Interviewer: The target is signal peptidase I from Eubacteriales.

Target sequence: MTYEEYFKRHTELIYRNVGVSMLPMLKQGRDLFILKKKTDQRCKKYDVVLYYRKPGQYVLHRIVEVHEKEYVILGDNCEHKEYGIKEEDILAVMDSFVRKGKIISVSNWKYKLYAYLWYGIYPFRKQIFRWKRMAGRVRRVAKKAKK

Starting minibinder sequence: MKSYEEASKELEEFYGGPPTPDDRLLFNLLFFAAENPEEGEVFRKLSRRAYEFFKDLDLERFLDRLLEFAKKYMPEKQFREFEKSVKEFKKFMQ

Designer: All structures and outcomes here are computed predictions, plausible but unconfirmed by measurement.

Interviewer: What happens with the binder swaps p.Asn28Leu and p.Phe53Asp?

Designer: Asn28, in helix 2, rests against target Arg16; Phe53, in helix 3, against target His10 and Glu12. Predicted binding is far weaker, with no reliable placement on the target. Leucine may suit Arg16 poorly, and aspartate may repel Glu12.

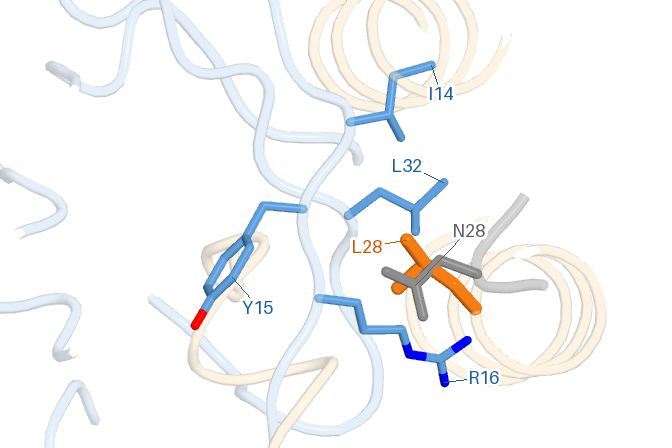
The p.Asn28Leu swap on the starting pose, with the old side chain gray, the new orange, and target residues, including Ile14 and Arg16, blue. Here and below, any dashes link polar atoms that lie close in one sampled model; some don't hold up in repeat predictions, and the text doesn't count them.

Interviewer: And p.Arg24Leu with p.Asn28Asp, both in helix 2?

Designer: Arg24 grazes target Tyr3, while Asn28 meets target Arg16. By the score, this design is far inferior to its parent, the starting sequence. Its pose is uncertain, so nothing shows the aspartate pairing with Arg16 despite their opposite charges.

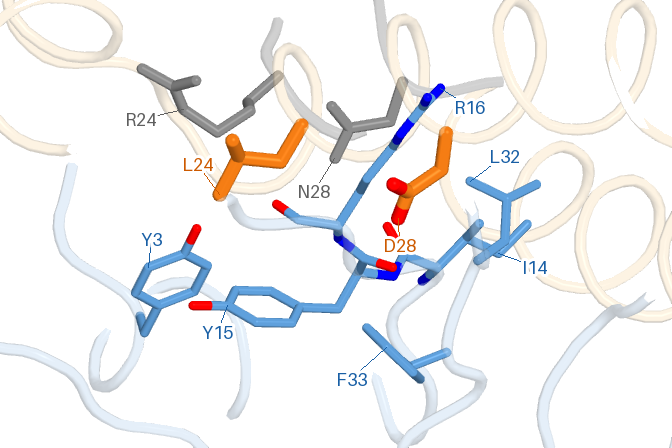
Swaps p.Asn28Asp and p.Arg24Leu on the parent's pose, with target Tyr3 and Arg16.

Interviewer: What about p.Phe31Ile and p.Ala50Ser?

Designer: Phe31 in helix 2 brushes target Arg16, and Ala50 in helix 3 brushes target Ile14. The design is predicted to bind much more weakly and lacks a dependable pose. Such light contacts don't explain that, though both replacements may favor a helix less.

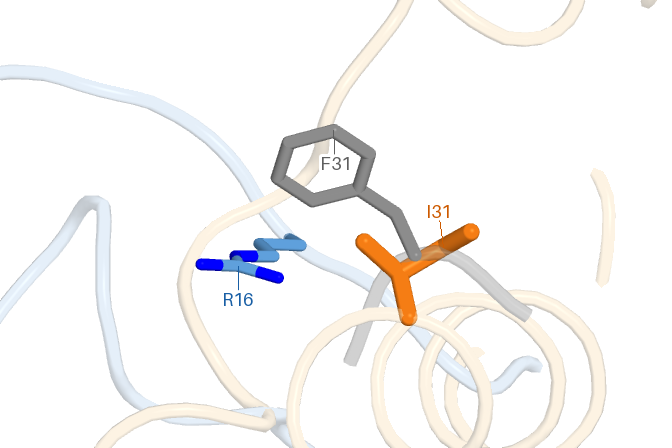
The p.Phe31Ile swap on the parent's pose, with target Arg16.

Interviewer: How do p.Asn28Gly and p.Asn36Met fare?

Designer: Asn28 lies against target Arg16, whereas loop residue Asn36 has no lasting contact. Predicted binding is much weaker, and the placement is unresolved. Glycine removes the contacting side chain and could loosen helix 2.

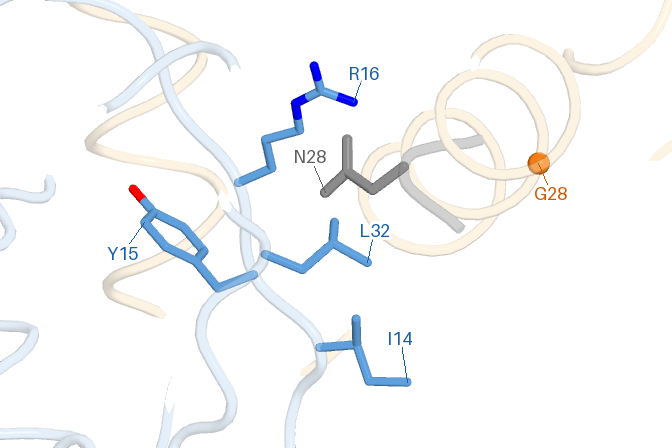
The p.Asn28Gly swap on the parent's pose, with target Tyr15 and Arg16.

Interviewer: And p.Glu39Asn with p.Phe43Asn?

Designer: Loop residue Glu39 touches target Lys100 and Gly101, hydrogen bonding to the latter's backbone. Phe43, in helix 3, makes no consistent contact. The pair is far inferior by the score, with no trustworthy pose. Losing the aromatic ring might disturb the binder's own packing.

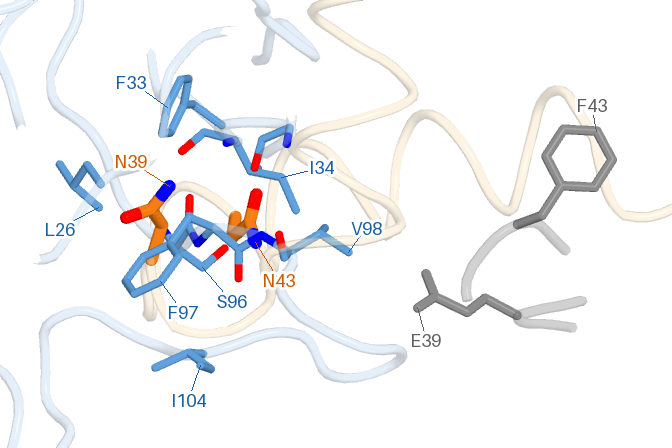
Swaps p.Glu39Asn and p.Phe43Asn on the parent's pose, with target Leu32, Ile34 and Val98.

Interviewer: What comes of p.Asp22Trp and p.Glu39Gln?

Designer: Asp22, in helix 2, touches target Met1 and Tyr6 and forms a salt bridge with Arg9. Binder Glu39 holds the target's Gly101 loop. Predicted binding is far weaker, and the new contacts are uncertain. Tryptophan may be too bulky here.

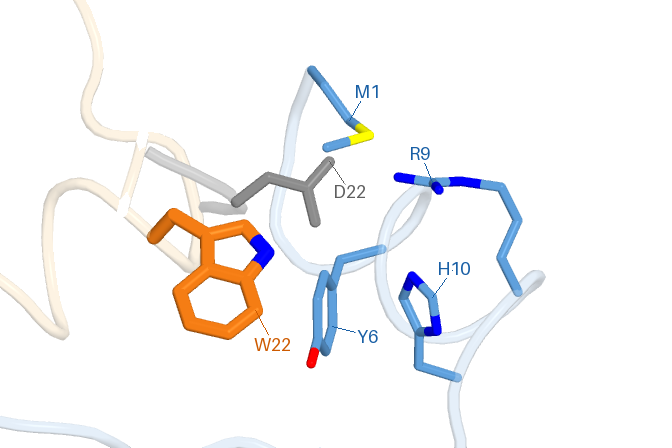
The p.Asp22Trp swap on the parent's pose, with target Met1, Tyr6 and Arg9.

Interviewer: And p.Glu39His with p.Arg49Lys?

Designer: Glu39 meets that same loop, while Arg49 in helix 3 forms a salt bridge with target Glu12 and leans on Ile34. This design is far inferior by the score and has no settled placement. Lysine keeps the charge, but perhaps lacks the reach; histidine could also be responsible.

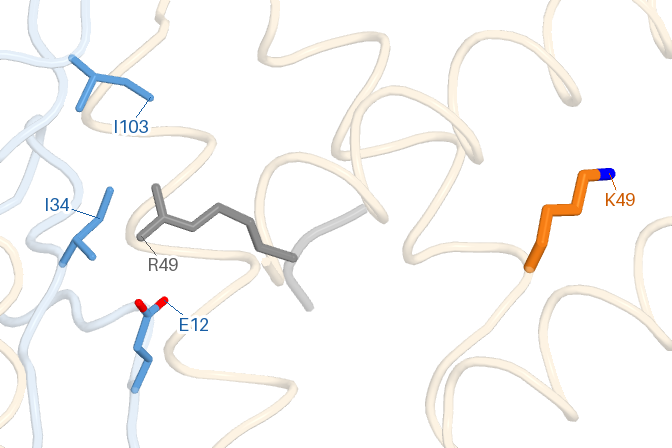
The p.Arg49Lys swap on the parent's pose, with target Glu12 and Ile34.

Interviewer: What about p.Leu25Met and p.Phe54Leu?

Designer: Leu25, in helix 2, sits against target Leu13 and Ile14; Phe54, in helix 3, has no persistent contact. The design is predicted to bind more tightly and becomes the parent. Met25 keeps the same partners, while binder Arg49 leaves target Ile34. Flexible methionine may fit this hydrophobic strand better, but the contacts don't single out either swap.

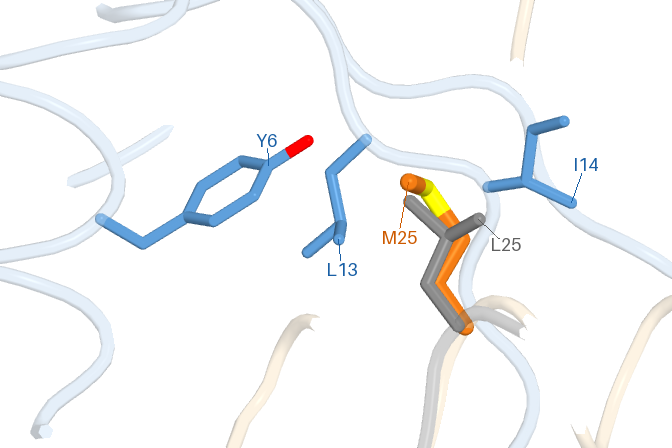
The p.Leu25Met swap with target Tyr6, Leu13 and Ile14.

Interviewer: How do p.Arg24Ile and p.Glu39Thr compare with that parent?

Designer: Arg24 skims target Tyr3, and Glu39 now hydrogen bonds to the backbones of target Lys100 and Gly101. Predicted binding is much weaker, without a reliable pose. Isoleucine's branching near the backbone may strain helix 2, and threonine may miss those bonds.

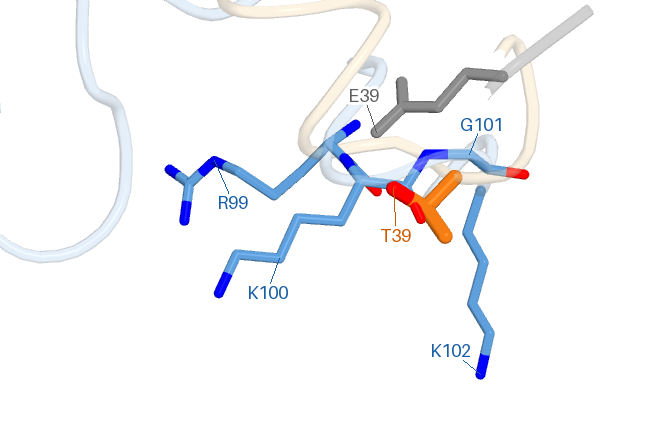
The p.Glu39Thr swap on the parent's pose, with target Lys100 and Gly101.

Interviewer: And p.Asn28Val with p.Leu46Trp?

Designer: Asn28 contacts target Arg16, and Leu46 in helix 3 contacts target Ile14. By the score the result is far inferior, its placement unclear. Tryptophan may crowd the interface. Leucine, aspartate, glycine and valine at binder position 28 all accompany large losses, suggesting asparagine matters, though it never changes alone.

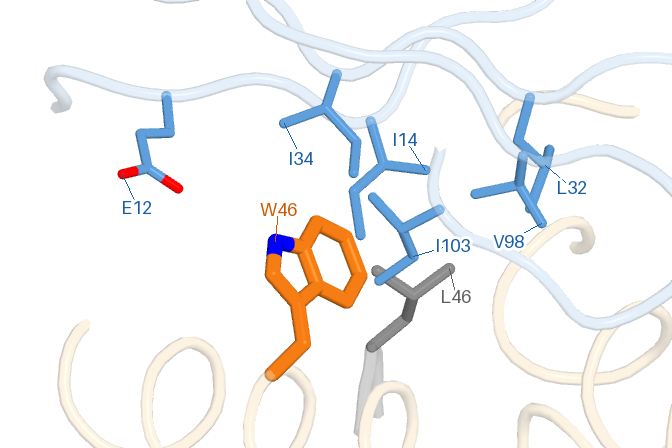
The p.Leu46Trp swap on the parent's pose, with target Ile14, Ile34 and Val98.

Interviewer: What happens with p.Pro21His and p.Phe53Arg?

Designer: Pro21, in helix 2, nestles against target Met1, Tyr3 and Tyr6; binder Phe53 meets target His10 and Glu12. The design is predicted to bind far more weakly. Yet both positions keep their partners, His21 hydrogen bonds to Met1's backbone, and Arg53 adds a salt bridge and backbone hydrogen bond with Glu12. Helix 3 gains other contacts too, but binder Tyr4 loses its hydrogen bond to target Arg16, and binder Glu39 its packing against target Lys100. The new polar bonds may not repay the cost of shedding water.

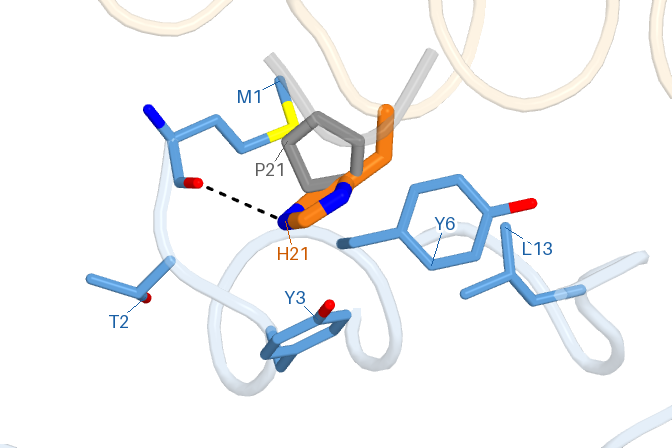
The p.Pro21His swap with target Met1, Tyr3 and Tyr6.

Interviewer: And p.Glu35Lys with p.Leu57Ala?

Designer: Glu35, in helix 2, forms a salt bridge with target Arg16; loop residue Leu57 has no regular target partner. Predicted binding is far weaker, and no dependable pose emerges. Reversing the charge probably turns attraction into repulsion, though the alanine may contribute.

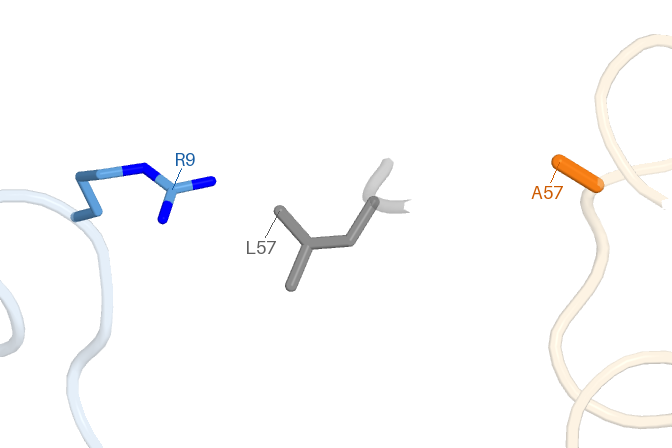
The p.Leu57Ala swap on the parent's pose, with target Arg9.

Interviewer: What about p.Thr20Asp and p.Glu39Asn?

Designer: Loop residue Thr20 only grazes target Met1, while Glu39 bonds to the target backbone at Lys100 and Gly101. This design is superior by the score and becomes the parent. Asp20 rests against Met1 and hydrogen bonds to its backbone, perhaps outweighing Asn39's lack of steady contact. Asparagine is evidently tolerated at 39, which casts suspicion on p.Phe43Asn earlier, albeit in a different parent.

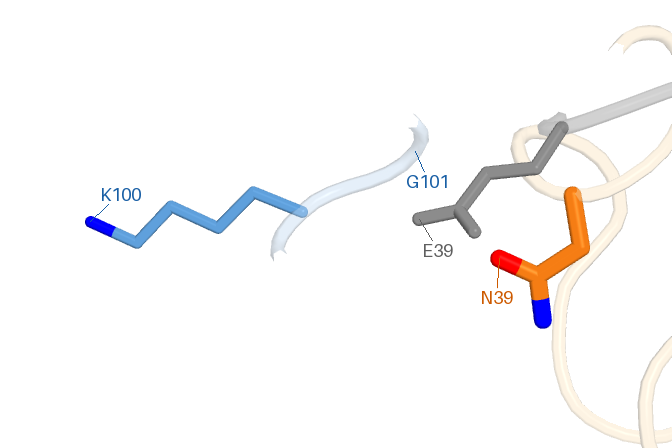
The p.Glu39Asn swap with target Lys100 and Gly101.

Interviewer: How do p.Asp22Ala and p.Phe53Val fare?

Designer: Asp22 still pairs with target Arg9 and touches Met1 and Tyr6. Binder Phe53 lies against target Glu12, its backbone hydrogen bonding to target His10. Predicted binding is stronger, so both swaps carry forward. Ala22 merely brushes Tyr6, while Val53 keeps the backbone bond and settles against His10. Binder Asn39 and Leu46 gain contact with target Gly101 and Val98, respectively; binder Tyr4 and Val42 lose target Asn17 and Val98. Smaller side chains may let the helices reseat, making the salt bridge dispensable.

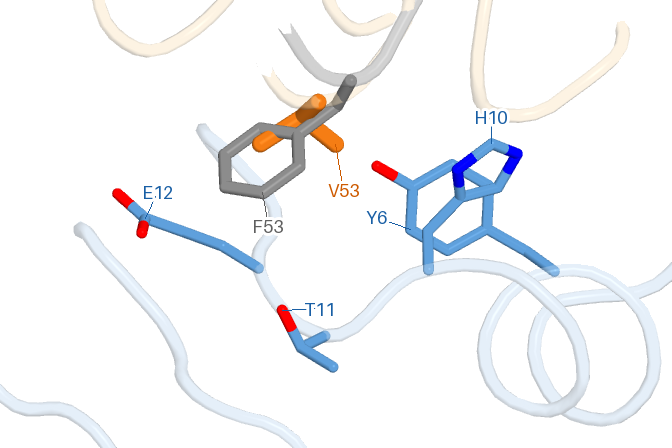
The p.Phe53Val swap with target His10 and Glu12.

Interviewer: And p.Glu5Asn with p.Leu46Met?

Designer: Glu5, in helix 1, touches target Val18, and Leu46 touches target Val98. The design is predicted to bind more weakly. Asn5 retains Val18, and Met46 reaches target Ile14, Ile34, Val98 and Ile103. These contacts don't explain the decline, though asparagine may destabilize helix 1.

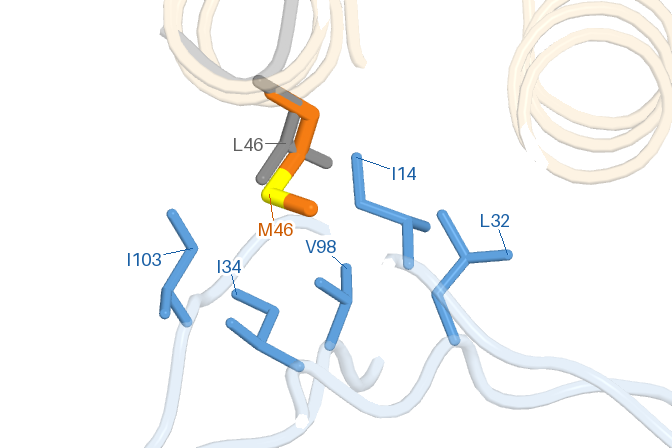
The p.Leu46Met swap with target Ile14, Ile34, Val98 and Ile103.

Interviewer: What comes of p.Leu46Phe and p.Ala50Val?

Designer: In helix 3, Leu46 meets target Val98 and Ala50 skims target Ile14. The pair is far inferior by the score. Phe46 spans target Ile14, Ile34, Val98 and Ile103, and Val50 presses on Ile14. Binder Val42 regains target Val98, but binder Asn39 loses target Gly101. The extra bulk may wedge the helix out of its preferred seat.

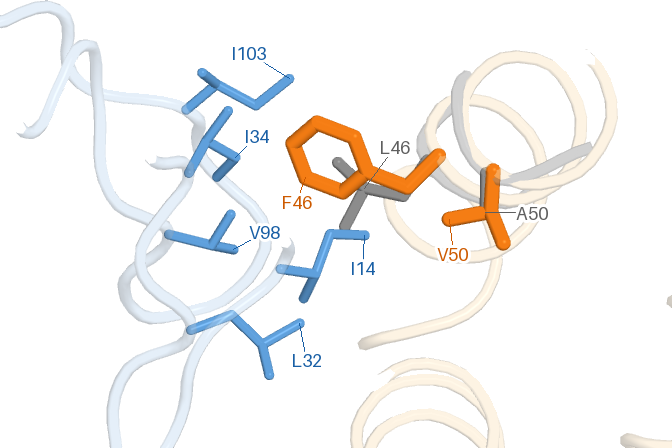
Swaps p.Leu46Phe and p.Ala50Val with target Ile14, Ile34 and Val98.

Interviewer: Which design ranks highest overall?

Designer: The one combining p.Thr20Asp, p.Asp22Ala, p.Leu25Met, p.Glu39Asn, p.Phe53Val and p.Phe54Leu. It is far superior to the start by the score, with a confidently modelled interface.

Its sequence: MKSYEEASKELEEFYGGPPDPADRMLFNLLFFAAENPENGEVFRKLSRRAYEVLKDLDLERFLDRLLEFAKKYMPEKQFREFEKSVKEFKKFMQ

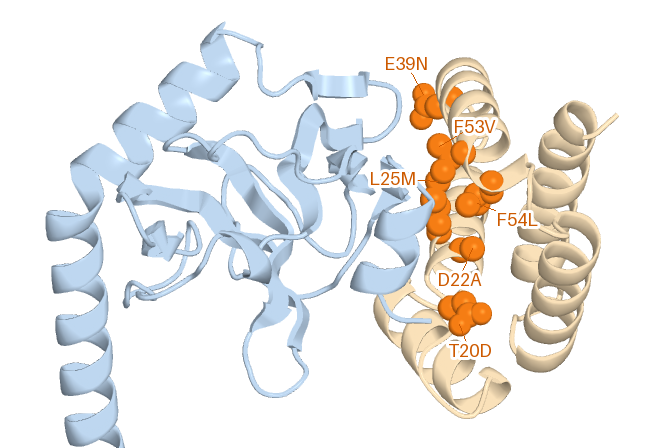
The whole final complex, with the target pale blue, the binder pale orange and side chains differing from the start as orange spheres.

Interviewer: What does this target want from a binder?

Designer: The predictions favor hydrophobic cover for the target's strands: binder Met25 on Leu13 and Ile14, binder Phe32 on Leu32 and Val98, and binder Leu46 on Val98. Around target Arg16, they favor a backbone hydrogen bond from Tyr4, the neutral amide of Asn28 and the negative charge of Glu35. Binder Arg49 supplies the positive partner for target Glu12.

Near the target's amino terminus, the best design bonds Asp20 to target Met1, sets Pro21 and Leu54 against target Tyr6, and uses small nonpolar residues at 22 and 53. Binder Asn39 and Val42 meet the target's Gly101 loop.

The predictions disfavor replacing binder Asn28 or Phe43, reversing the charge at 35, putting a charge at 53, and adding bulk at 22, 46 or 50. Every swap comes paired, so these preferences remain inferences, and extra contacts alone do not ensure stronger predicted binding.